# Mutating a nanobody against a CarD family regulator

A tyrosine on a helix, among small alanines and acidic side chains, marked the site studied on this bacterial CarD family transcriptional regulator.

Target sequence: MKFKKGETVIYPQHGACVVKGIKKMEAFGEKHDYLILETVINEMTLKVPVAKAEEVGVRPPVSADELEDLVSVLAKPDPRVPSNWSRRFKNHQEKLKSGDVYQVAEVVRNLAARNRDASLSAAERTMYERARVNLISEISPALKVSADEAEAYLDAALAQGVLKPTDDA

Starting nanobody: EVQLVESGGGLVQPGRSLTLSCAASGFTVMLYAMGWYRQAPGKQRELVAAIVLKKTIYADSVKGRFTISRDNAKNSIYLQMNSLRPEDTALYYCARINASSTSPTNAYWGQGTQVTVSS

Structure prediction before any mutation:
Amino acid sequence: MKFKKGETVIYPQHGACVVKGIKKMEAFGEKHDYLILETVINEMTLKVPVAKAEEVGVRPPVSADELEDLVSVLAKPDPRVPSNWSRRFKNHQEKLKSGDVYQVAEVVRNLAARNRDASLSAAERTMYERARVNLISEISPALKVSADEAEAYLDAALAQGVLKPTDDA
Amino acid sequence: EVQLVESGGGLVQPGRSLTLSCAASGFTVMLYAMGWYRQAPGKQRELVAAIVLKKTIYADSVKGRFTISRDNAKNSIYLQMNSLRPEDTALYYCARINASSTSPTNAYWGQGTQVTVSS
């Protein structure tokens, strides 16, 4: 797999990353090429041996077909989540740790739904905001649009599940 | 700058058809929830139809008679209104709906186009 500076890749469990370059680094008296990544969510620097990148799951952003499946997840009406806060939060944490973009989308959908009906806790709001940024960073390169346009797309996908012609007060 | 310009309104007899058009500029309609709202004299503005990605939604009062559509090449949305009734008389607005809100109060609006259905 070739890596270009400025390109977006997905590193499972870290989400979307920007390739900063490749740098030679010494281990055990030998130099190896390291992929230098910066996470989109919190600008953390990650250093991955180029030889190990595929093994640890570094991949390109979702395809157009995969994006269609992602939209279907985001648009699912009336999601079912555990009522117990601790179980719900742990469940969402595990989904975010998986690195699976569809599980990230489930978390965003579930928390968007809760945000409409009730206030999110501070921990849930932080989780929601980070998960949104993660998805936006995947959508933007997949559609070749700006981050603002990718956010509009995400919100449109979420609205598909809840938009109604009339709401009672 | 976001702009929405409605056209196609007019005076028609009951049972006839009209097509409303909304030309958008400053944004890509395909990426947003878009809708048609109407406001009759003395009434609140109400959603008539919406289109978002692959989904269309209609008020019960217009279901089966009205069709919302989108032309991405023209960056426009349309409302085909068939079998018009006097009760459809209203000022019709094109809107970009704020999809992150449960309230339509944060929508971007056009100036509206008048539809009057009377004999």

All structures and binding effects here were computed, and none was tested experimentally. Numbering is sequential along each chain and follows no antibody scheme.

In the starting model, the nanobody's CDR1 loop rested on target Glu149, Ala152 and Tyr153. CDR2 reached from target Glu68 and Val71 across the Tyr153 helix to the loop around Pro165. Each round mutated the current lead, the best nanobody so far.

## Round 1: leucine 31 to alanine, isoleucine 57 to phenylalanine

With Ala31 and Phe57, the nanobody was predicted to bind worse. Leu31 had touched target Glu149 and Tyr153, while Ile57 had lain along target Leu163, Lys164 and Pro165. The mutant could not be placed reliably, leaving the cause unclear, and the starting design remained the current lead.

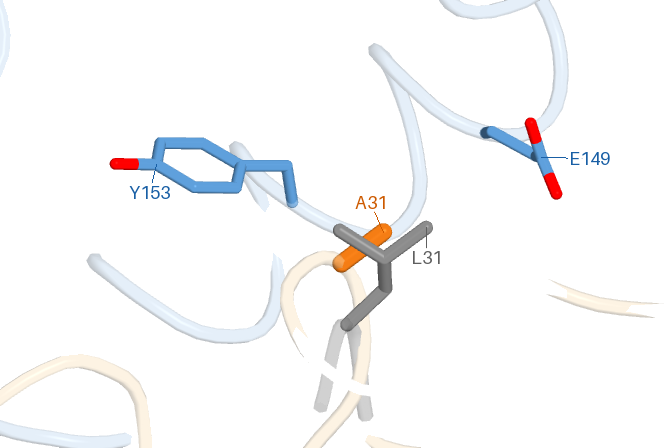
Leucine 31 to alanine near target Glu149 and Tyr153, with the old side chain gray, the new one orange and target residues blue. These views use one predicted model apiece and draw its polar contacts as dashes; a bond that most other predictions lack is treated as absent in the text.

## Round 2: serine 100 to arginine, threonine 102 to aspartate

Predicted affinity was higher with these CDR3 mutations, and both were kept. Ser100 had made no lasting contact, whereas Arg100 formed a salt bridge with target Glu151 and leaned on Asp155 and Arg132, despite the latter's like charge. Position 102 lost a faint contact with target Asp167. The salt bridge offered a possible explanation, but the mutations were not separated.

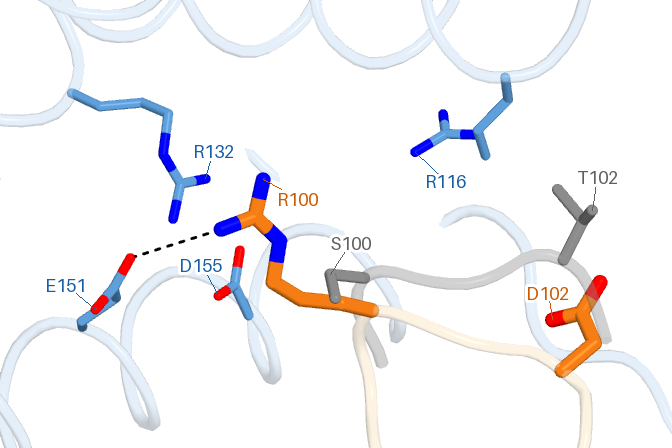
Serine 100 to arginine and threonine 102 to aspartate, with target Arg132, Glu151 and Asp155.

## Round 3: arginine 100 to tryptophan

Trp100 lowered predicted affinity sharply, so arginine stayed. No dependable model of the complex emerged. A rigid, neutral ring probably fitted less well than flexible arginine among the target's charged Arg132, Glu151 and Asp155.

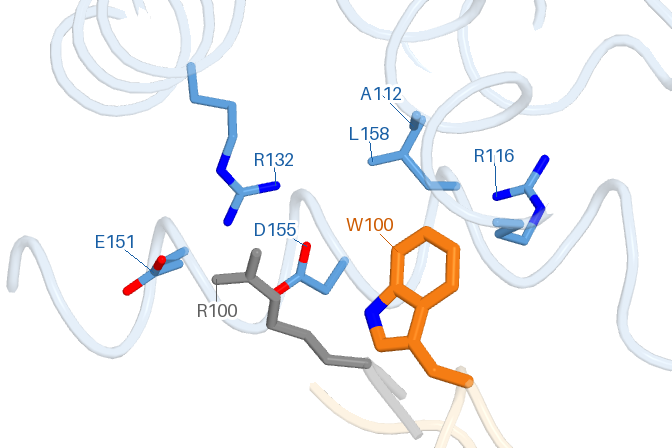
Arginine 100 to tryptophan, with target Arg116, Arg132, Glu151 and Asp155.

## Round 4: leucine 31 to phenylalanine

The Phe31 variant was predicted to bind better and became the current lead. In the previous lead, Leu31 had touched only target Glu149. The ring also reached Val145, and nanobody Thr28 gained a hydrogen bond to target Glu149. The larger side chain plausibly covered more nonpolar surface and helped seat CDR1.

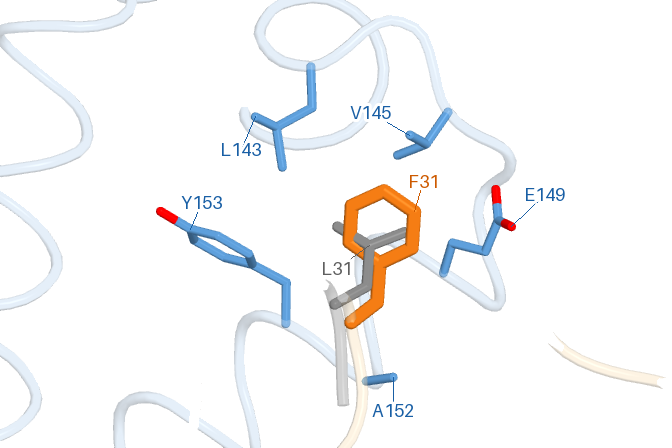
Leucine 31 to phenylalanine, with target Val145, Glu149 and Tyr153.

## Round 5: alanine 33 to valine, threonine 105 to aspartate

Val33 and Asp105 gave lower predicted affinity and were dropped. In CDR1, Val33 gained contact with target Ala156, while CDR3 position 105 remained unengaged. However, nanobody Val52 lost its backbone hydrogen bond to target Gln160, hinting that the pair had disturbed CDR2.

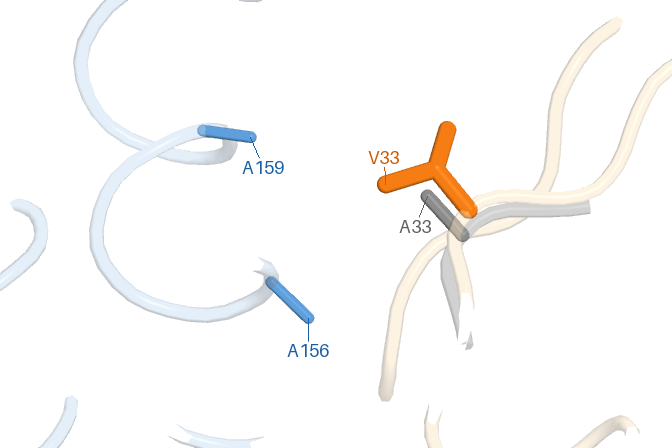
Alanine 33 to valine, with target Ala156 and Ala159.

## Round 6: threonine 28 to arginine, alanine 99 to proline

Arg28 and Pro99 raised predicted affinity and joined the current lead. In CDR1, Arg28 turned threonine's hydrogen bond with target Glu149 into a salt bridge, a natural match for an acidic side chain. In CDR3, Pro99 kept alanine's contact with target Asp155 and added Ala159. Either could have contributed.

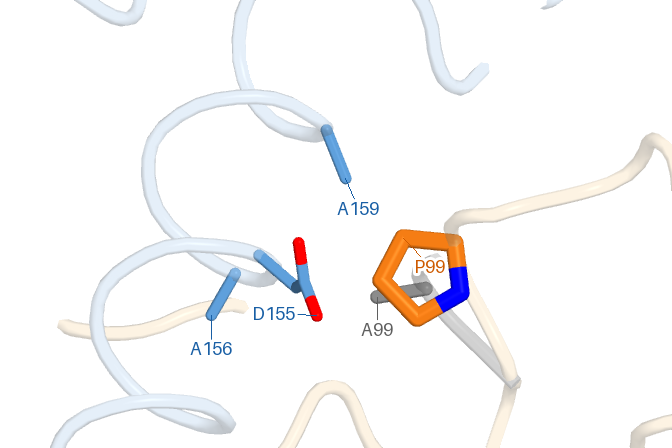
Alanine 99 to proline, with target Asp155, Ala156 and Ala159.

## Round 7: leucine 53 to phenylalanine, tyrosine 58 to leucine

This CDR2 double mutant was predicted to bind far worse and was discarded. Phe53 met the same target residues as leucine (Val71, Tyr153, Ala156 and Ala157), and position 58 still only grazed target Pro165. Nanobody Val52 again lost its backbone hydrogen bond to target Gln160. The ring may have been too bulky for a snug site, though losing Tyr58 could also have unsettled the loop.

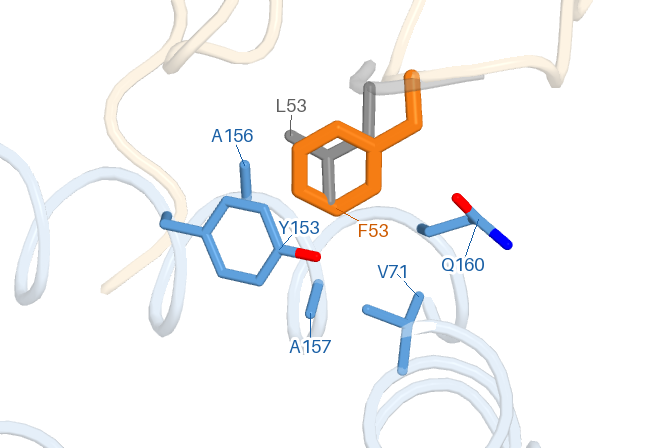
Leucine 53 to phenylalanine, with target Val71, Tyr153, Ala156 and Ala157.

## Round 8: methionine 30 to glutamine, alanine 107 to histidine

With Gln30 and His107, predicted affinity was higher, and both were carried forward. Neither position, in CDR1 and CDR3 respectively, engaged the target consistently before or after, so the contacts did not explain the gain.

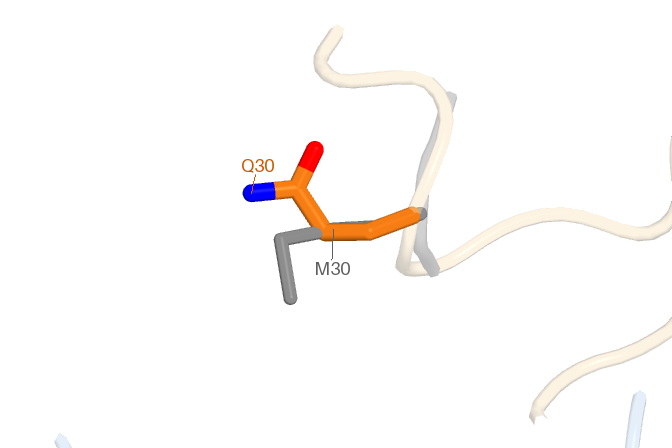
Methionine 30 to glutamine, with no target residue near enough to draw.

## Round 9: arginine 100 to serine, proline 104 to isoleucine

Ser100 and Ile104 left predicted affinity about the same, and the current lead stood. Serine gave up the salt bridge to target Glu151 and the contact with Asp155, merely brushing Arg116. Position 104 had no stable partner either way. Unless Ile104 compensated, arginine was worth less than round 2 had suggested, perhaps because repulsion from target Arg132 offset its salt bridge.

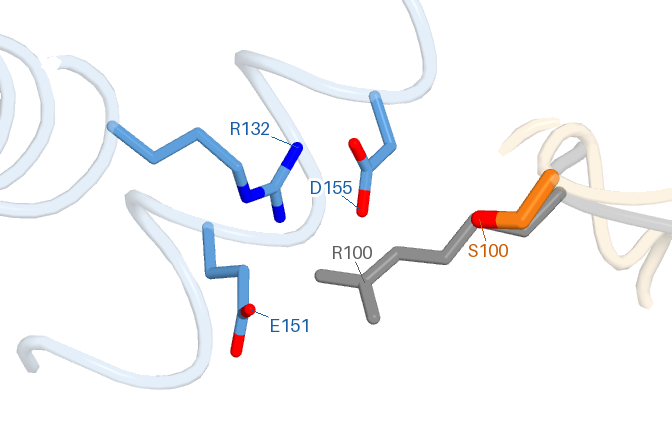
Arginine 100 to serine, with target Arg132, Glu151 and Asp155.

## Round 10: tyrosine 32 to phenylalanine, lysine 54 to tyrosine

The nanobody carrying Phe32 and Tyr54 was predicted to bind worse and was set aside. Position 32 still rested on target Ala152. Tyr54 traded lysine's salt bridge with target Glu68 for packing against Glu68 and Val71 and a hydrogen bond to Tyr153. The charge pair may have mattered more than these additions, although Tyr32's hydroxyl was lost too.

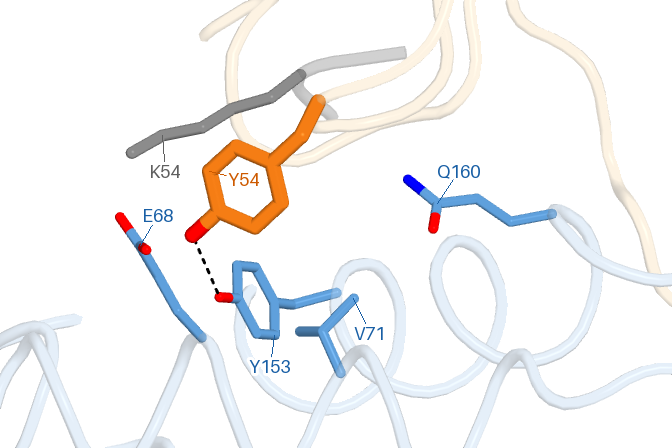
Lysine 54 to tyrosine, with target Glu68, Val71 and Tyr153.

## Round 11: alanine 33 to tryptophan, arginine 100 to tyrosine

Predicted affinity was far lower with Trp33 and Tyr100, and neither was kept. Ala33 had lightly touched target Ala156, and Arg100 had paired with target Glu151, but the mutant's placement was too uncertain to interpret. Rounds 3 and 5 suggested that either position might tolerate a large ring poorly.

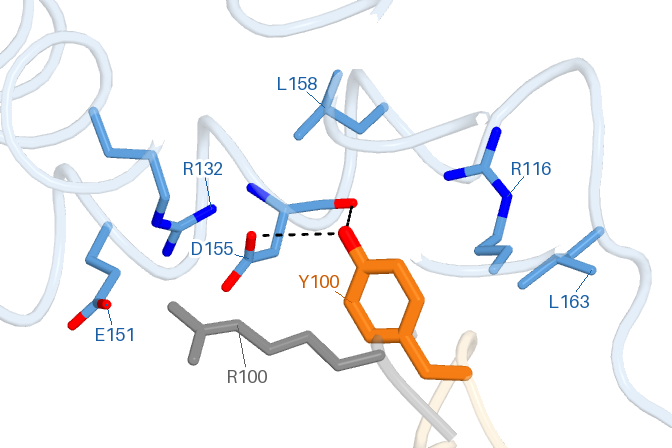
Arginine 100 to tyrosine, with target Arg116, Arg132, Glu151 and Asp155.

## Round 12: proline 99 to alanine

Restoring Ala99 left predicted affinity essentially unchanged, so the current lead retained proline. Alanine held on to target Asp155 but lost Ala159, while nanobody Arg100 gained packing against target Arg132. This single reversion pointed to Arg28 as the likelier source of the gain in round 6.

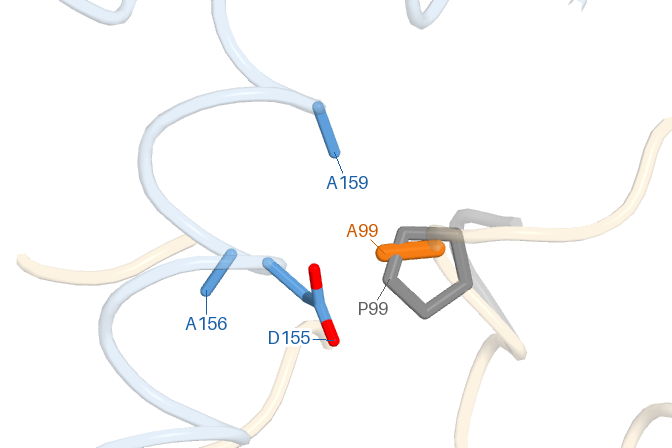
Proline 99 to alanine, with target Asp155, Ala156 and Ala159.

## Round 13: leucine 53 to glutamine

The Gln53 variant was predicted to bind worse, and leucine stayed. Glutamine still touched target Tyr153, Ala156 and Ala157 and added hydrogen bonds to the Tyr153 backbone and Gln160, but lost Val71. Those bonds probably failed to repay the cost of moving a polar amide out of water into a largely nonpolar patch.

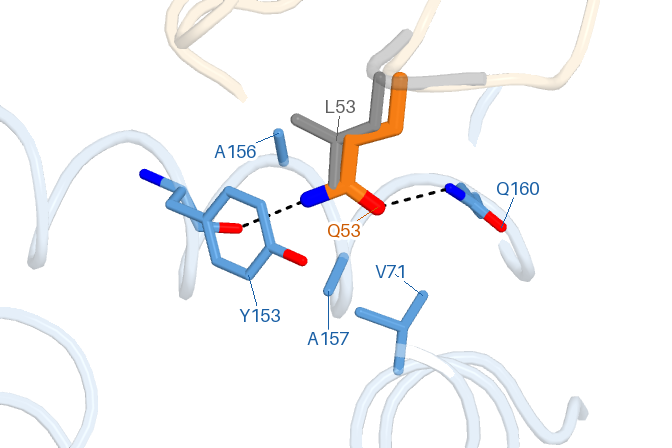
Leucine 53 to glutamine, with target Val71, Tyr153 and Gln160.

## Round 14: phenylalanine 31 to leucine, isoleucine 97 to threonine

Leu31 and Thr97 gave much lower predicted affinity and were rejected. Leu31 kept target Glu149 but lost Val145 and a backbone-to-backbone hydrogen bond with Tyr153. Position 97 in CDR3 still skimmed target Leu163, while nanobody framework residue Leu47 lost contact with it. The result agreed with round 4, though Thr97 may have shared the blame.

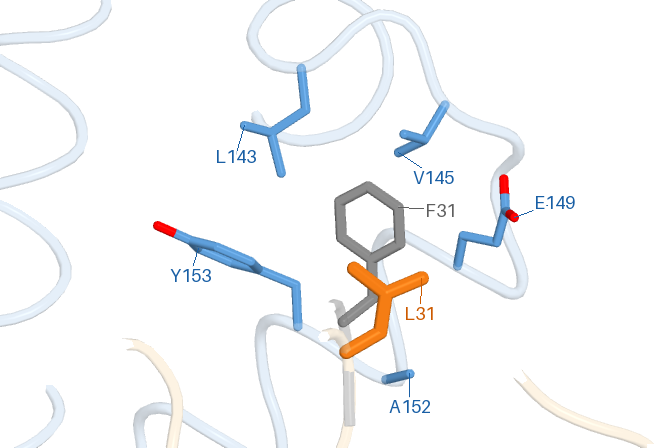
Phenylalanine 31 to leucine, with target Val145, Glu149 and Tyr153.

## Round 15: alanine 50 to phenylalanine, alanine 59 to tyrosine

With Phe50 and Tyr59 in CDR2, the nanobody was predicted to bind far worse, so both alanines remained. Where they had made only glancing contact, Phe50 pressed on target Leu163, and Tyr59 on target Pro165 and Thr166. Nanobody Arg100 also gained packing against target Arg132. Yet nanobody Leu47 and Ile57 both lost Leu163, and Val52 lost its backbone hydrogen bond to target Gln160. The rings appeared to displace better interactions than they supplied.

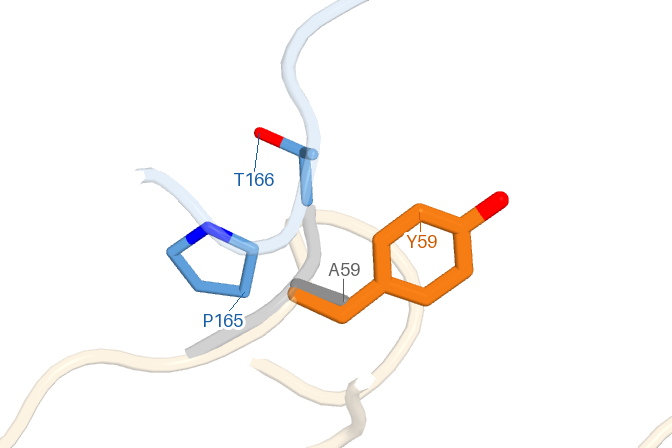
Alanine 59 to tyrosine, with target Pro165 and Thr166.

## Round 16: tyrosine 32 to isoleucine, lysine 55 to leucine

Predicted affinity fell steeply with Ile32 and Leu55, and the current lead was unchanged. Tyr32 had covered target Ala152, while Lys55 had lain against target Gln160 and hydrogen-bonded to its backbone. A leucine side chain cannot donate that bond, but without a trustworthy model of the mutant, the cause stayed uncertain.

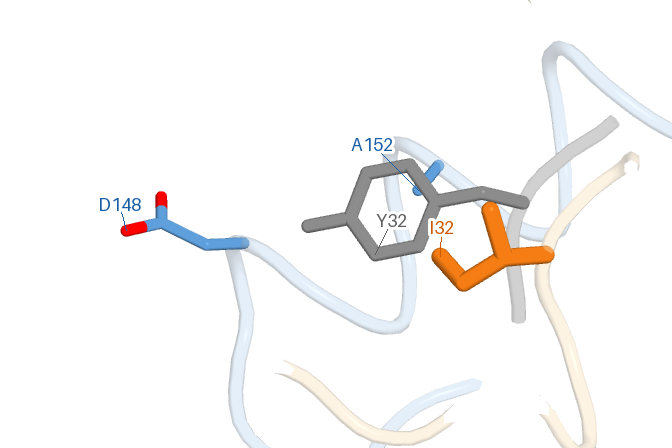
Tyrosine 32 to isoleucine, with target Asp148 and Ala152.

## The final design

The best design was the lead from round 8, which had a confidently modeled interface and was predicted to bind far better than the start. Its new residues were Arg28, Gln30, Phe31, Pro99, Arg100, Asp102 and His107.

Final nanobody: EVQLVESGGGLVQPGRSLTLSCAASGFRVQFYAMGWYRQAPGKQRELVAAIVLKKTIYADSVKGRFTISRDNAKNSIYLQMNSLRPEDTALYYCARINPRSDSPTNHYWGQGTQVTVSS

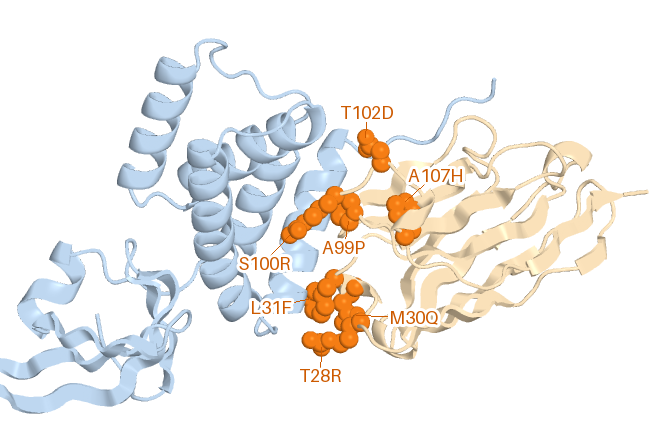
The final complex, with the target pale blue, the nanobody pale orange and side chains that differ from the start as orange spheres.

## What this target wants from a binder

The predictions favored an interface carried by CDR1 and CDR2. In CDR1, the clearest preference was for aromatic Phe31 against target Val145 and Glu149, with indirect support for positive Arg28 beside Glu149. In CDR2, they favored medium-sized, nonpolar Leu53 against target Val71, Tyr153, Ala156 and Ala157.

Paired mutations suggested preserving Tyr32 over target Ala152, positive Lys54 beside target Glu68, the hydrogen bonds from Val52 and Lys55 to target Gln160, and aliphatic Leu47 and Ile57 on target Leu163 and Pro165. CDR3 seemed more permissive, accepting alanine or proline at 99 and apparently serine or arginine at 100.

The predictions disfavored glutamine at nanobody position 53, tryptophan at 100, and the combinations that added bulk at 33, 50, 53, 57 or 59. Above all, they favored keeping CDR2 seated: every variant seen to lose Val52's backbone hydrogen bond to target Gln160 had lower predicted affinity, whatever contacts it gained.